Mutating a minibinder against the N-acetyltransferase GCN5

The target is the N-acetyltransferase GCN5 from Burkholderiaceae, possibly one domain of it.

Target sequence: MFVRALTPADAASFQSLRLSALKLSPSSFASTYDDEKNRSLDDVAARLIHTEEQAVFGAFDEERLVGLTGVRRNAFRAHGHQAHLWGVYVTPGCRGAGVSRKLLAEAIQFAREIPGVTQVHLTVAADNAVAIQLYRSLGFDTLACEPDSIFSDGTRDDDVLMCLHLASDSD

Starting binder, a 66-residue minibinder: PPSFREVFREFLRELPKLSYPTIVRLLERIQRRFADQITDAERERAARIKNAADDLHEEEERRRRQ

A model of the two together, with the target as the first chain:
Amino acid sequence: MFVRALTPADAASFQSLRLSALKLSPSSFASTYDDEKNRSLDDVAARLIHTEEQAVFGAFDEERLVGLTGVRRNAFRAHGHQAHLWGVYVTPGCRGAGVSRKLLAEAIQFAREIPGVTQVHLTVAADNAVAIQLYRSLGFDTLACEPDSIFSDGTRDDDVLMCLHLASDSD
Amino acid sequence: PPSFREVFREFLRELPKLSYPTIVRLLERIQRRFADQITDAERERAARIKNAADDLHEEEERRRRQ
């Protein structure tokens, strides 16, 4: 079991696992199977372009992609000190604290190396206690709770916003 | 549940009526809610709108102090 950054050549493997995740764990994602099932491989490949400010990491069992997460710097100028994790998933047959932790550790280390980034943010469903506990074990704390409806003034908190503050190595 | 495209189109339709604090709040929520769906082009457009709103607000605040 190892983790590496994905490249556009991984587009087919990424899409296969991503669609399985959206179908099997729909409450874990803002996106849906229906939204993504017809994306071209060129569009998928574009998501995997590794830059100084974004990457997608994959966890592999031999040659099989079994987990993934994306990380990228916040595009809003006022929030350029933040990076955001997205799309965190590990296939059920490979779930264990070791795989998820290794995958997230690589993504967090990438964020730490982005100049000016001091925080990593993520959003997770409020009822996903397993994921929330995993994130807390990595040092994430709850910043806020929000409804998943953008325009409502919040009738019920469906999402938890979490933040990890990145320590300086110079200390 | 509505997609990023549906939510963002609704946001754009409402944008001329929205106050600055509301624009900021909605764009930040949209960005967080749809982080795993949004394309690079969509992220850049949302960022351009957010940055322009911030710039306009700062200019308006400067003029009030004069």
């Amino acid at each position: 079991m190892f983790v590496r950054a994905l490249t556009p050549a991984d587009a087919a493997s990424f899409q296969s696992l991503r669609l399985s995740a959206l179908k099997l764990s729909p409450s874990s994602f803002a996106s849906t199977y229906d939204d993504e099932k017809n994306r071209s491989l060129d569009d998928v490949a574009a998501r995997l372009i590794h830059t100084e400010e974004q990457a997608v990491f994959g966890a592999f069992d031999e040659e099989r992609l079994v987990g993934l997460t994306g990380v990228r710097r916040n595009a809003f100028r006022a929030h350029g000190h933040q990076a955001h994790l997205w799309g965190v998933y590990v296939t059920p047959g490979c779930r264990g604290a070791g795989v998820s932790r290794k995958l997230l550790a690589e993504a967090i280390q990438f964020a730490r190396e982005i100049p000016g980034v001091t925080q990593v943010h993520l959003t997770v469903a409020a009822d996903n206690a397993v994921a929330i506990q995993l994130y807390r074990s990595l040092g994430f704390d709850t910043l806020a709770c929000e409804p998943d409806s953008i325009f409502s003034d919040g009738t019920r908190d469906d999402d938890v916003l979490m933040c990890l503050h990145l320590a300086s190595d110079s200390d | 549940p509505p997609s990023f495209r549906e939510v963002f189109r609704e946001f754009l339709r409402e944008l001329p009526k929205l106050s600055y604090p509301t624009i900021v709040r909605l764009l930040e929520r949209i960005q967080r809610r749809f982080a795993d769906q949004i394309t690079d082009a969509e992220r850049e457009r949302a960022a351009r709108i957010k940055n322009a709103a911030d710039d306009l607000h700062e200019e308006e605040e400067r003029r009030r102090r004069q």

Both the structures and the effects on binding described here were computed from models, and none has been tested at the bench.

1. The first round took the starting design as the reference and made F11Y + L27F + R33V + K50A in the binder. F11, on helix 1, only grazed the target's F151. On helix 2, L27 packed against the target's F76, while R33 hydrogen-bonded to the backbone of D148 and lay against D148 and I150. K50, on helix 3, also covered F76. Together the four mutations were predicted to weaken binding to the target by a large margin, so the reference stayed. The model gave no trustworthy placement for the variant, so its contacts can't be read. One plausible factor is that valine at 33 can't replace arginine's polar contact with D148.

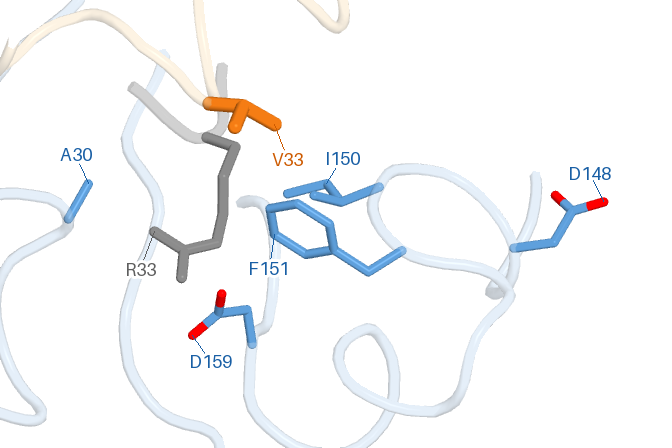
Close-up of R33V, with target residues A30, D148, I150, F151 and D159 in blue, the old side chain in gray and the new one in orange. Throughout, dashed lines are the polar contacts of just the one model drawn; some don't hold up in repeat predictions, and the text doesn't count them.

2. Next came S3D + Q37R + D40L + K50R. S3, near the binder's start, had no lasting contact, and D40, at the start of helix 3, only brushed the target's A46 and Q54. Q37, in the loop between helices 2 and 3, packed on S31 and hydrogen-bonded to D35, with its backbone bonded to R39. K50 covered F76. The interaction between the target and this variant was predicted to suffer badly, and the reference was kept. R37 did form a salt bridge with the target's D35, and R50 still covered F76. But V7 lost I150, L26 lost F151, and R29 lost its bond to the S149 backbone. That erosion may have outweighed the new charge pair, though the contacts don't settle it.

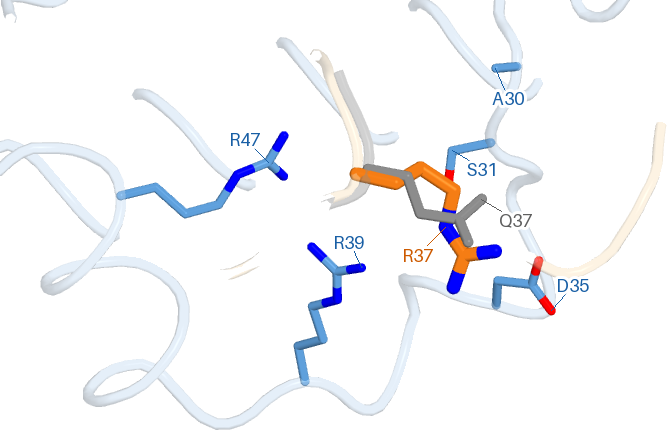
Close-up of Q37R, with target residues A30, S31, D35, R39 and R47.

3. This round combined L26R + R29K + Q37E + N51D. L26, on helix 2, packed on the target's I150 and F151. Its neighbor R29 lay on I150 and hydrogen-bonded to the backbone of S149, I150 and S152. Q37 made the loop contacts already described, and N51, on helix 3, packed on R77 and bonded to its backbone. Introduced into the reference, the set produced a large predicted loss in binding and was dropped. D51 added a salt bridge to the target's R77, but R26 and K29 held nothing steadily, and E37 sat near the like-charged D35. A charged side chain at 26 probably suits the nonpolar I150 and F151 poorly.

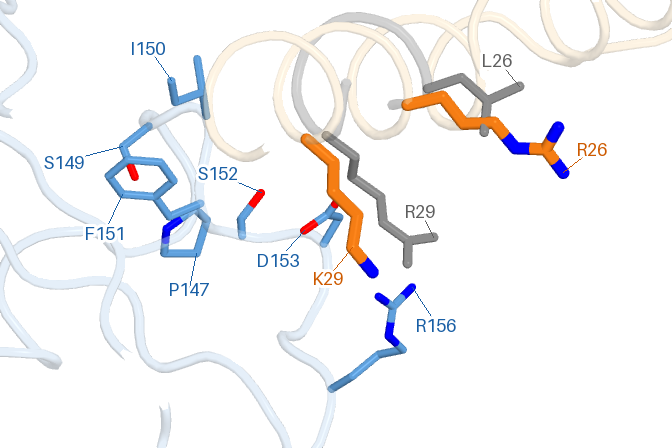
Close-up of R29K and L26R, with target residues P147, S149, I150, F151, S152, D153 and R156.

4. L27Y + Q37L + D55N followed. L27 packed on the target's F76, Q37 held S31, D35 and R39, and D55, on helix 3, formed a salt bridge with R77. With these mutations the binder likely ranked far below the reference, which stood. No reliable pose emerged. D55N removes the negative charge that had paired with the target's R77, a likely contributor, but the three mutations were not separated.

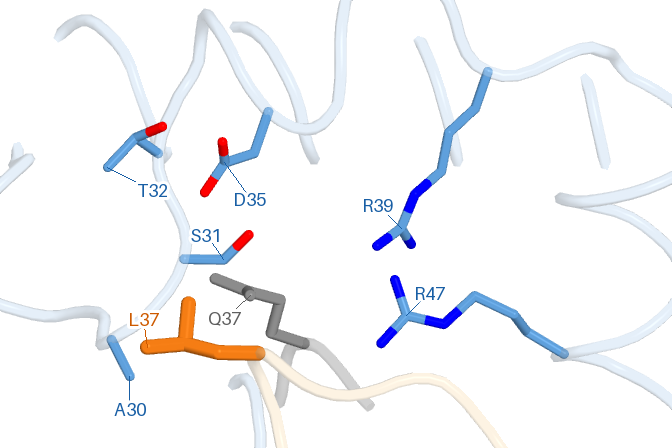
Close-up of Q37L, the variant laid onto the earlier design's pose, with target residues A30, S31, T32, D35, R39 and R47.

5. R32Y + D36W + A47I + D54T came next. R32, on helix 2, paired with the target's E146 and packed on L161. D36, in the loop, formed a salt bridge with R18, bonded to the S31 backbone, and used its own backbone to reach R18 and R47. A47 packed on A75 and F76, and D54 made only slight contact with R77 and A78. Computed scoring placed the variant far below the reference, so it was not carried on. The binder shifted on the target. Y32 found N74, Q82, H84, H121 and L161, and W36 packed on F14, R18, R47 and W86, but V7, E10 and L26 lost contacts with I150 or F151. Losing both charge pairs, to E146 and R18, probably hurt despite the new aromatic packing.

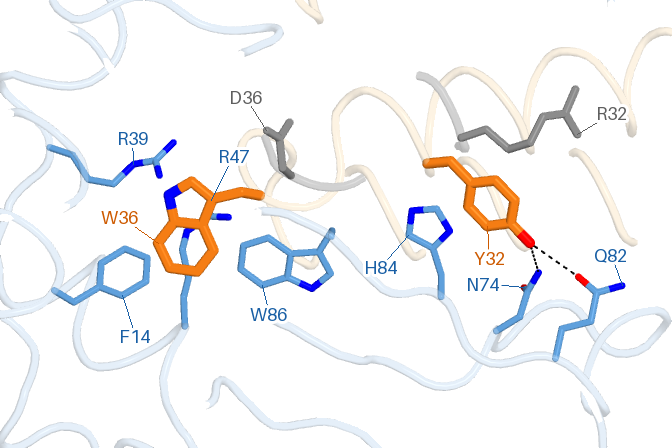
Close-up of D36W and R32Y, with target residues F14, R39, R47, N74, Q82, H84 and W86.

6. The binder then received S3T + F11Y + R32Y. S3 had no steady partner, F11 made slight contact with the target's F151, and R32 held E146 and L161. The trio was predicted to weaken binding to the target greatly, and the reference was unchanged. The variant's pose was too uncertain to interpret. Tyrosine at 32 lacks the positive charge that had faced the target's E146, which may be part of the reason.

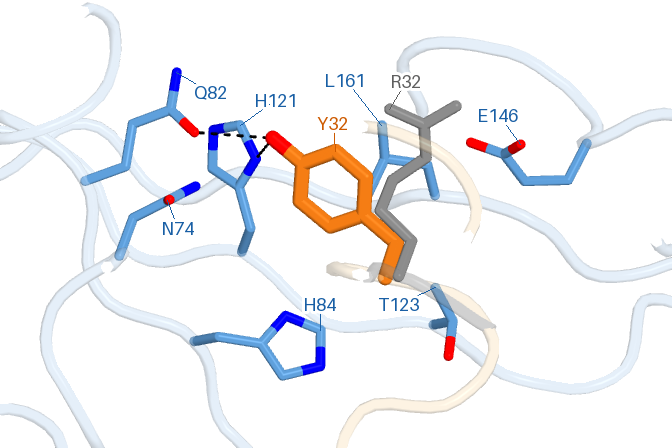
Close-up of R32Y, with target residues N74, Q82, H84, H121, T123, E146 and L161.

7. L26D + F34L + A46V + N51L were tried together. L26 packed on the target's I150 and F151. F34, at the end of helix 2, lightly touched A30 and I150, and A46, on helix 3, lightly touched F76. N51 held R77 and its backbone. The interaction between the target and this variant was predicted to suffer severely, so the design was set aside. No dependable pose came out. A negative charge at 26, facing nonpolar side chains, is a reasonable suspect.

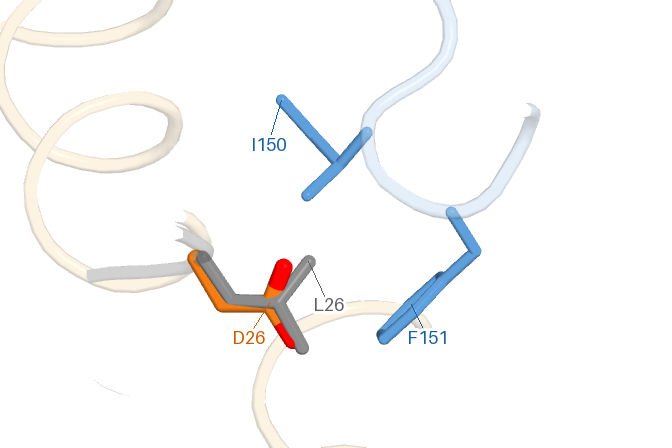
Close-up of L26D, the variant laid onto the earlier design's pose, with target residues I150 and F151.

8. The next set was S3D + R32A + A35S + Q37F. S3 was idle, and R32 bound the target's E146 and L161. A35, in the loop, bonded to R72 through its backbone, and Q37 held S31, D35 and R39. Introduced into the reference, these mutations produced a large predicted loss, and the reference remained. F37 kept S31, D35 and the backbone bond to R39, and S35 packed on H84. A32, however, only grazed T123, and contacts from V7, E10 and L26 to I150 or F151 disappeared. Alanine at 32 is too small and uncharged to replace arginine, which probably contributed.

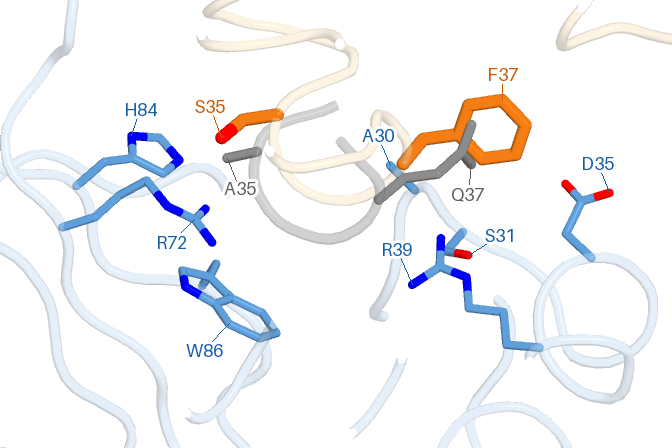
Close-up of Q37F and A35S, with target residues A30, S31, D35, R39, R72, H84 and W86.

9. L27Y + E28N + R29E + D55M followed. L27 packed on the target's F76. E28, beside it on helix 2, packed on F76 and H79 and hydrogen-bonded to H79. R29 held I150 and the backbone of S149, I150 and S152, and D55 paired with R77. With this set the binder likely ranked far below the reference, which was retained. The model could not place it with confidence. The charge changes at 29 and 55 are the likeliest problem, since one reverses a positive charge and the other removes R77's partner.

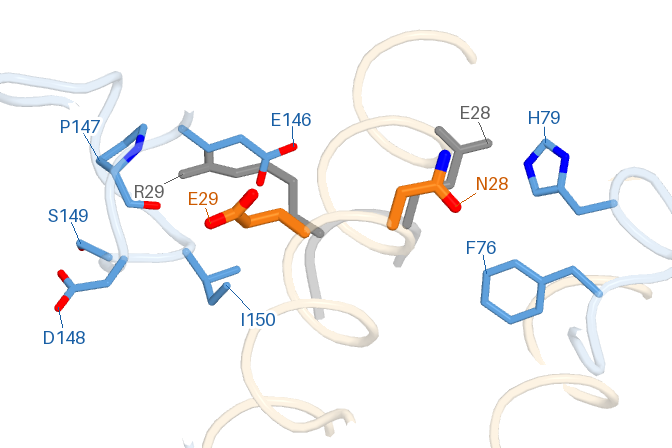
Close-up of R29E and E28N, the variant laid onto the earlier design's pose, with target residues F76, H79, E146, P147, D148, S149 and I150.

10. This round made E10D + A35S + D36N. E10, on helix 1, packed on the target's F151, A35 reached R72 through its backbone, and D36 held R18, S31 and R47. Computed scoring placed the variant far below the reference, and nothing was carried forward. Its pose was not reliable. Asparagine at 36 is close in size to aspartate but uncharged, so losing the salt bridge with the target's R18 may have mattered.

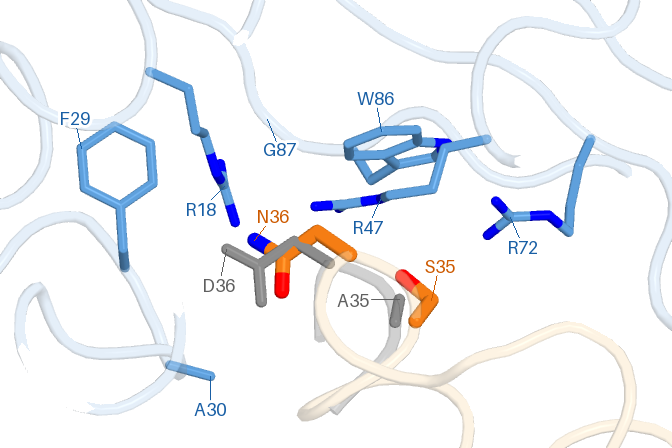
Close-up of D36N and A35S, with target residues R18, F29, A30, R47, R72, W86 and G87.

11. L26V + R29V + A46M were next. L26 packed on the target's I150 and F151, R29 held I150 and three backbone positions, and A46 barely met F76. The combination was predicted to weaken binding to the target substantially, leaving the reference in place. M46 did pack on F76, but V26 and V29 had no steady contact, and V7, E10 and I30 lost theirs with I150 or F151. Valine is smaller than leucine and lacks arginine's polar group, which fits the losses at both positions.

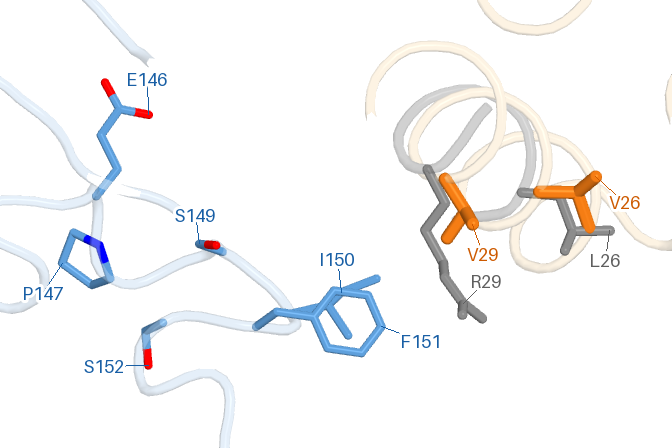
Close-up of R29V and L26V, with target residues E146, P147, S149, I150, F151 and S152.

12. The binder then took E14L + I30M + R43F + A46L. E14, on helix 1, had no steady contact, and I30, on helix 2, packed on the target's I150. R43, on helix 3, lay on R72 despite the like charge and bonded to the R73 backbone. A46 scarcely met F76. The interaction between the target and this variant was predicted to benefit clearly, and it became the new reference. L14 now packed on F151, M30 kept I150, F43 packed on R72 and A75, and L46 covered F76. Elsewhere, R25 paired with D153, though A35 lost its backbone bond to R72. Added nonpolar contact and the end of the charge clash at 43 probably helped, but the four were not tested apart.

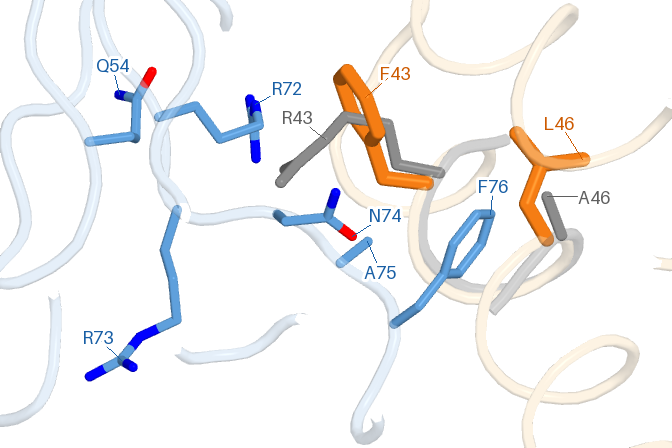
Close-up of R43F and A46L, with target residues Q54, R72, R73, N74, A75 and F76.

13. On the new reference, E28D + F34L + D55S were made. E28 packed on the target's F76 and bonded to H79, F34 now packed on I150, and D55 paired with R77. Introduced together, they produced a large predicted loss, and the round 12 design stayed as the reference. No clear pose resulted. Serine at 55 has no charge to offer R77, a likely part of the problem.

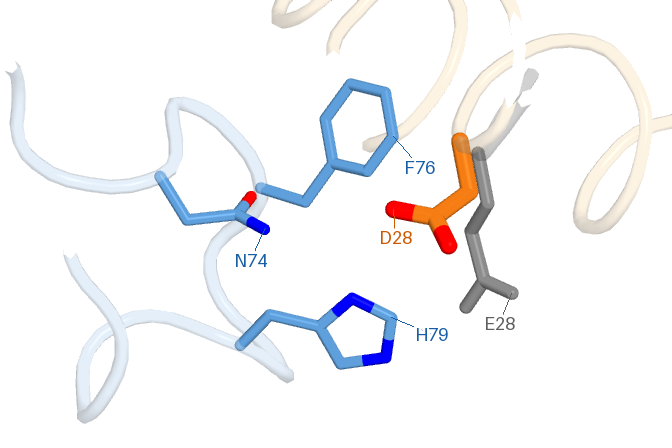
Close-up of E28D, with target residues N74, F76 and H79.

14. R29G + Q37L + F43L + K50R came next. In this reference R29 formed a salt bridge with the target's E146, packed on P147 and I150, and bonded to the backbone of I150 and S152. Q37 packed on S31, F43 on R72 and A75, and K50 on F76. With these mutations the binder likely ranked below the reference, a plain drop, and round 12's design was kept. L37, L43 and R50 all kept their packing, but G29 touched nothing steadily. V7, E10 and R25 also lost contacts. Glycine has no side chain to replace arginine's, so R29G is the prime suspect, though not proven.

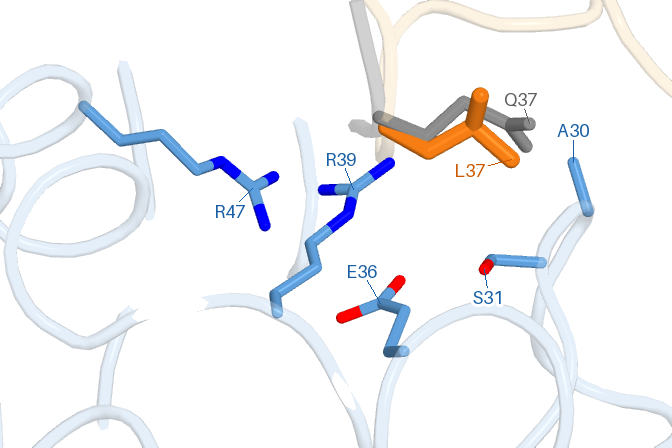
Close-up of Q37L, with target residues A30, S31, E36, R39 and R47.

15. This round made V24A + K50Y + N51D. V24, on helix 2, had no steady contact, K50 packed on the target's F76, and N51 packed on R77 and bonded to its backbone. Computed scoring placed the variant clearly above the reference, which it replaced. A24 still touched nothing. Y50 packed on F76 and H79 and hydrogen-bonded to H79, while D51 kept N51's contacts and added a salt bridge with R77. The R25 pairing with D153 was lost. An aromatic ring beside F76 and a negative charge beside R77 both make chemical sense, but their shares can't be divided.

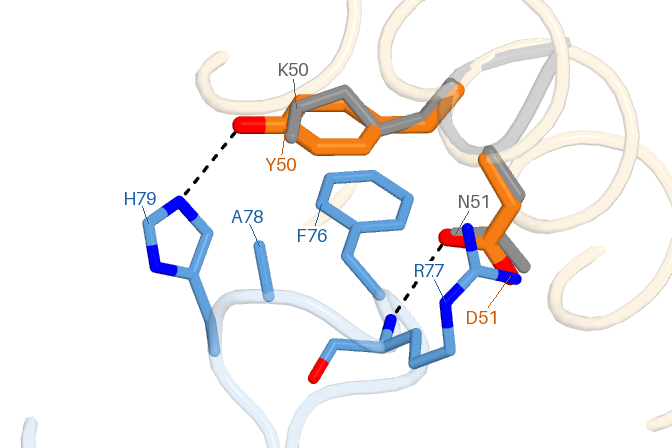
Close-up of N51D and K50Y, with target residues F76, R77, A78 and H79.

16. Finally, L27W + Q31R + F34L + Y50L were built on the round 15 design. L27 packed on the target's F76, and Q31, on helix 2, held N74, F76 and the A75 backbone. F34 packed on I150, and Y50 held F76 and H79. The set was predicted to weaken binding to the target by a large margin, and the reference stood. The pose could not be trusted. Leucine at 50 can't make tyrosine's hydrogen bond to H79, which may explain some of the loss.

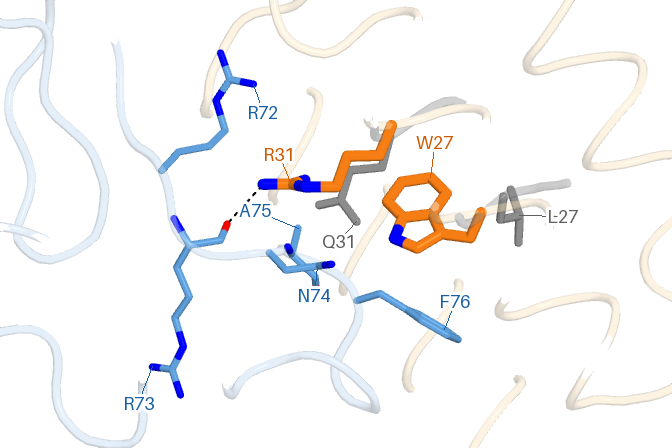
Close-up of Q31R and L27W, with target residues R72, R73, N74, A75 and F76.

The best design overall was the one from round 15, predicted to bind far better than the start. It carries E14L, V24A, I30M, R43F, A46L, K50Y and N51D.

Final binder: PPSFREVFREFLRLLPKLSYPTIARLLERMQRRFADQITDAEFERLARIYDAADDLHEEEERRRRQ

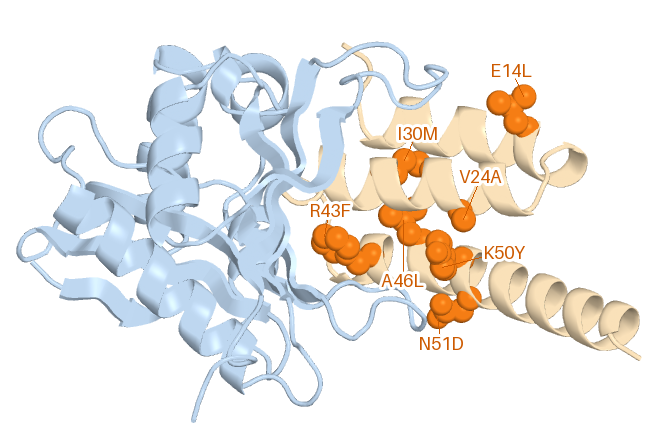
The whole final complex, with the target in pale blue, the binder in pale orange, and the side chains that differ from the start as orange spheres.

What the predictions favor is a binder that pairs nonpolar packing with well-placed charges. For the target's I150 and F151, they favor leucine at 26, supported by V7, L14 and M30; arginine, aspartate and valine at 26 all appeared in losing sets. For F76, they favor leucine at 27 and 46 and tyrosine at 50, which also reaches H79. Larger aromatics at 27 never came with a reliable pose. At 43, phenylalanine avoids placing a positive charge against R72; leucine kept the same contacts, so its own effect is unclear.

The charges matter as much. Arginine at 29 and 32 faces E146, and every replacement tried at either position fell in a losing set. R33 reaches the D148 backbone, though it was changed only once. Aspartate at 36 suits R18, and aspartate at 55 suits R77; neither had a successful substitute. D51 also pairs with R77, but it appeared in both a losing and a winning set, so it helps only in the right company. Position 37 gives no clear rule, since several side chains kept contacts there in designs that lost.

The things to avoid are charge at 26, loss of the arginines at 29 and 32, and loss of the acids at 36 and 55. Because mutations were always made in groups, these are leanings for each position, not isolated effects.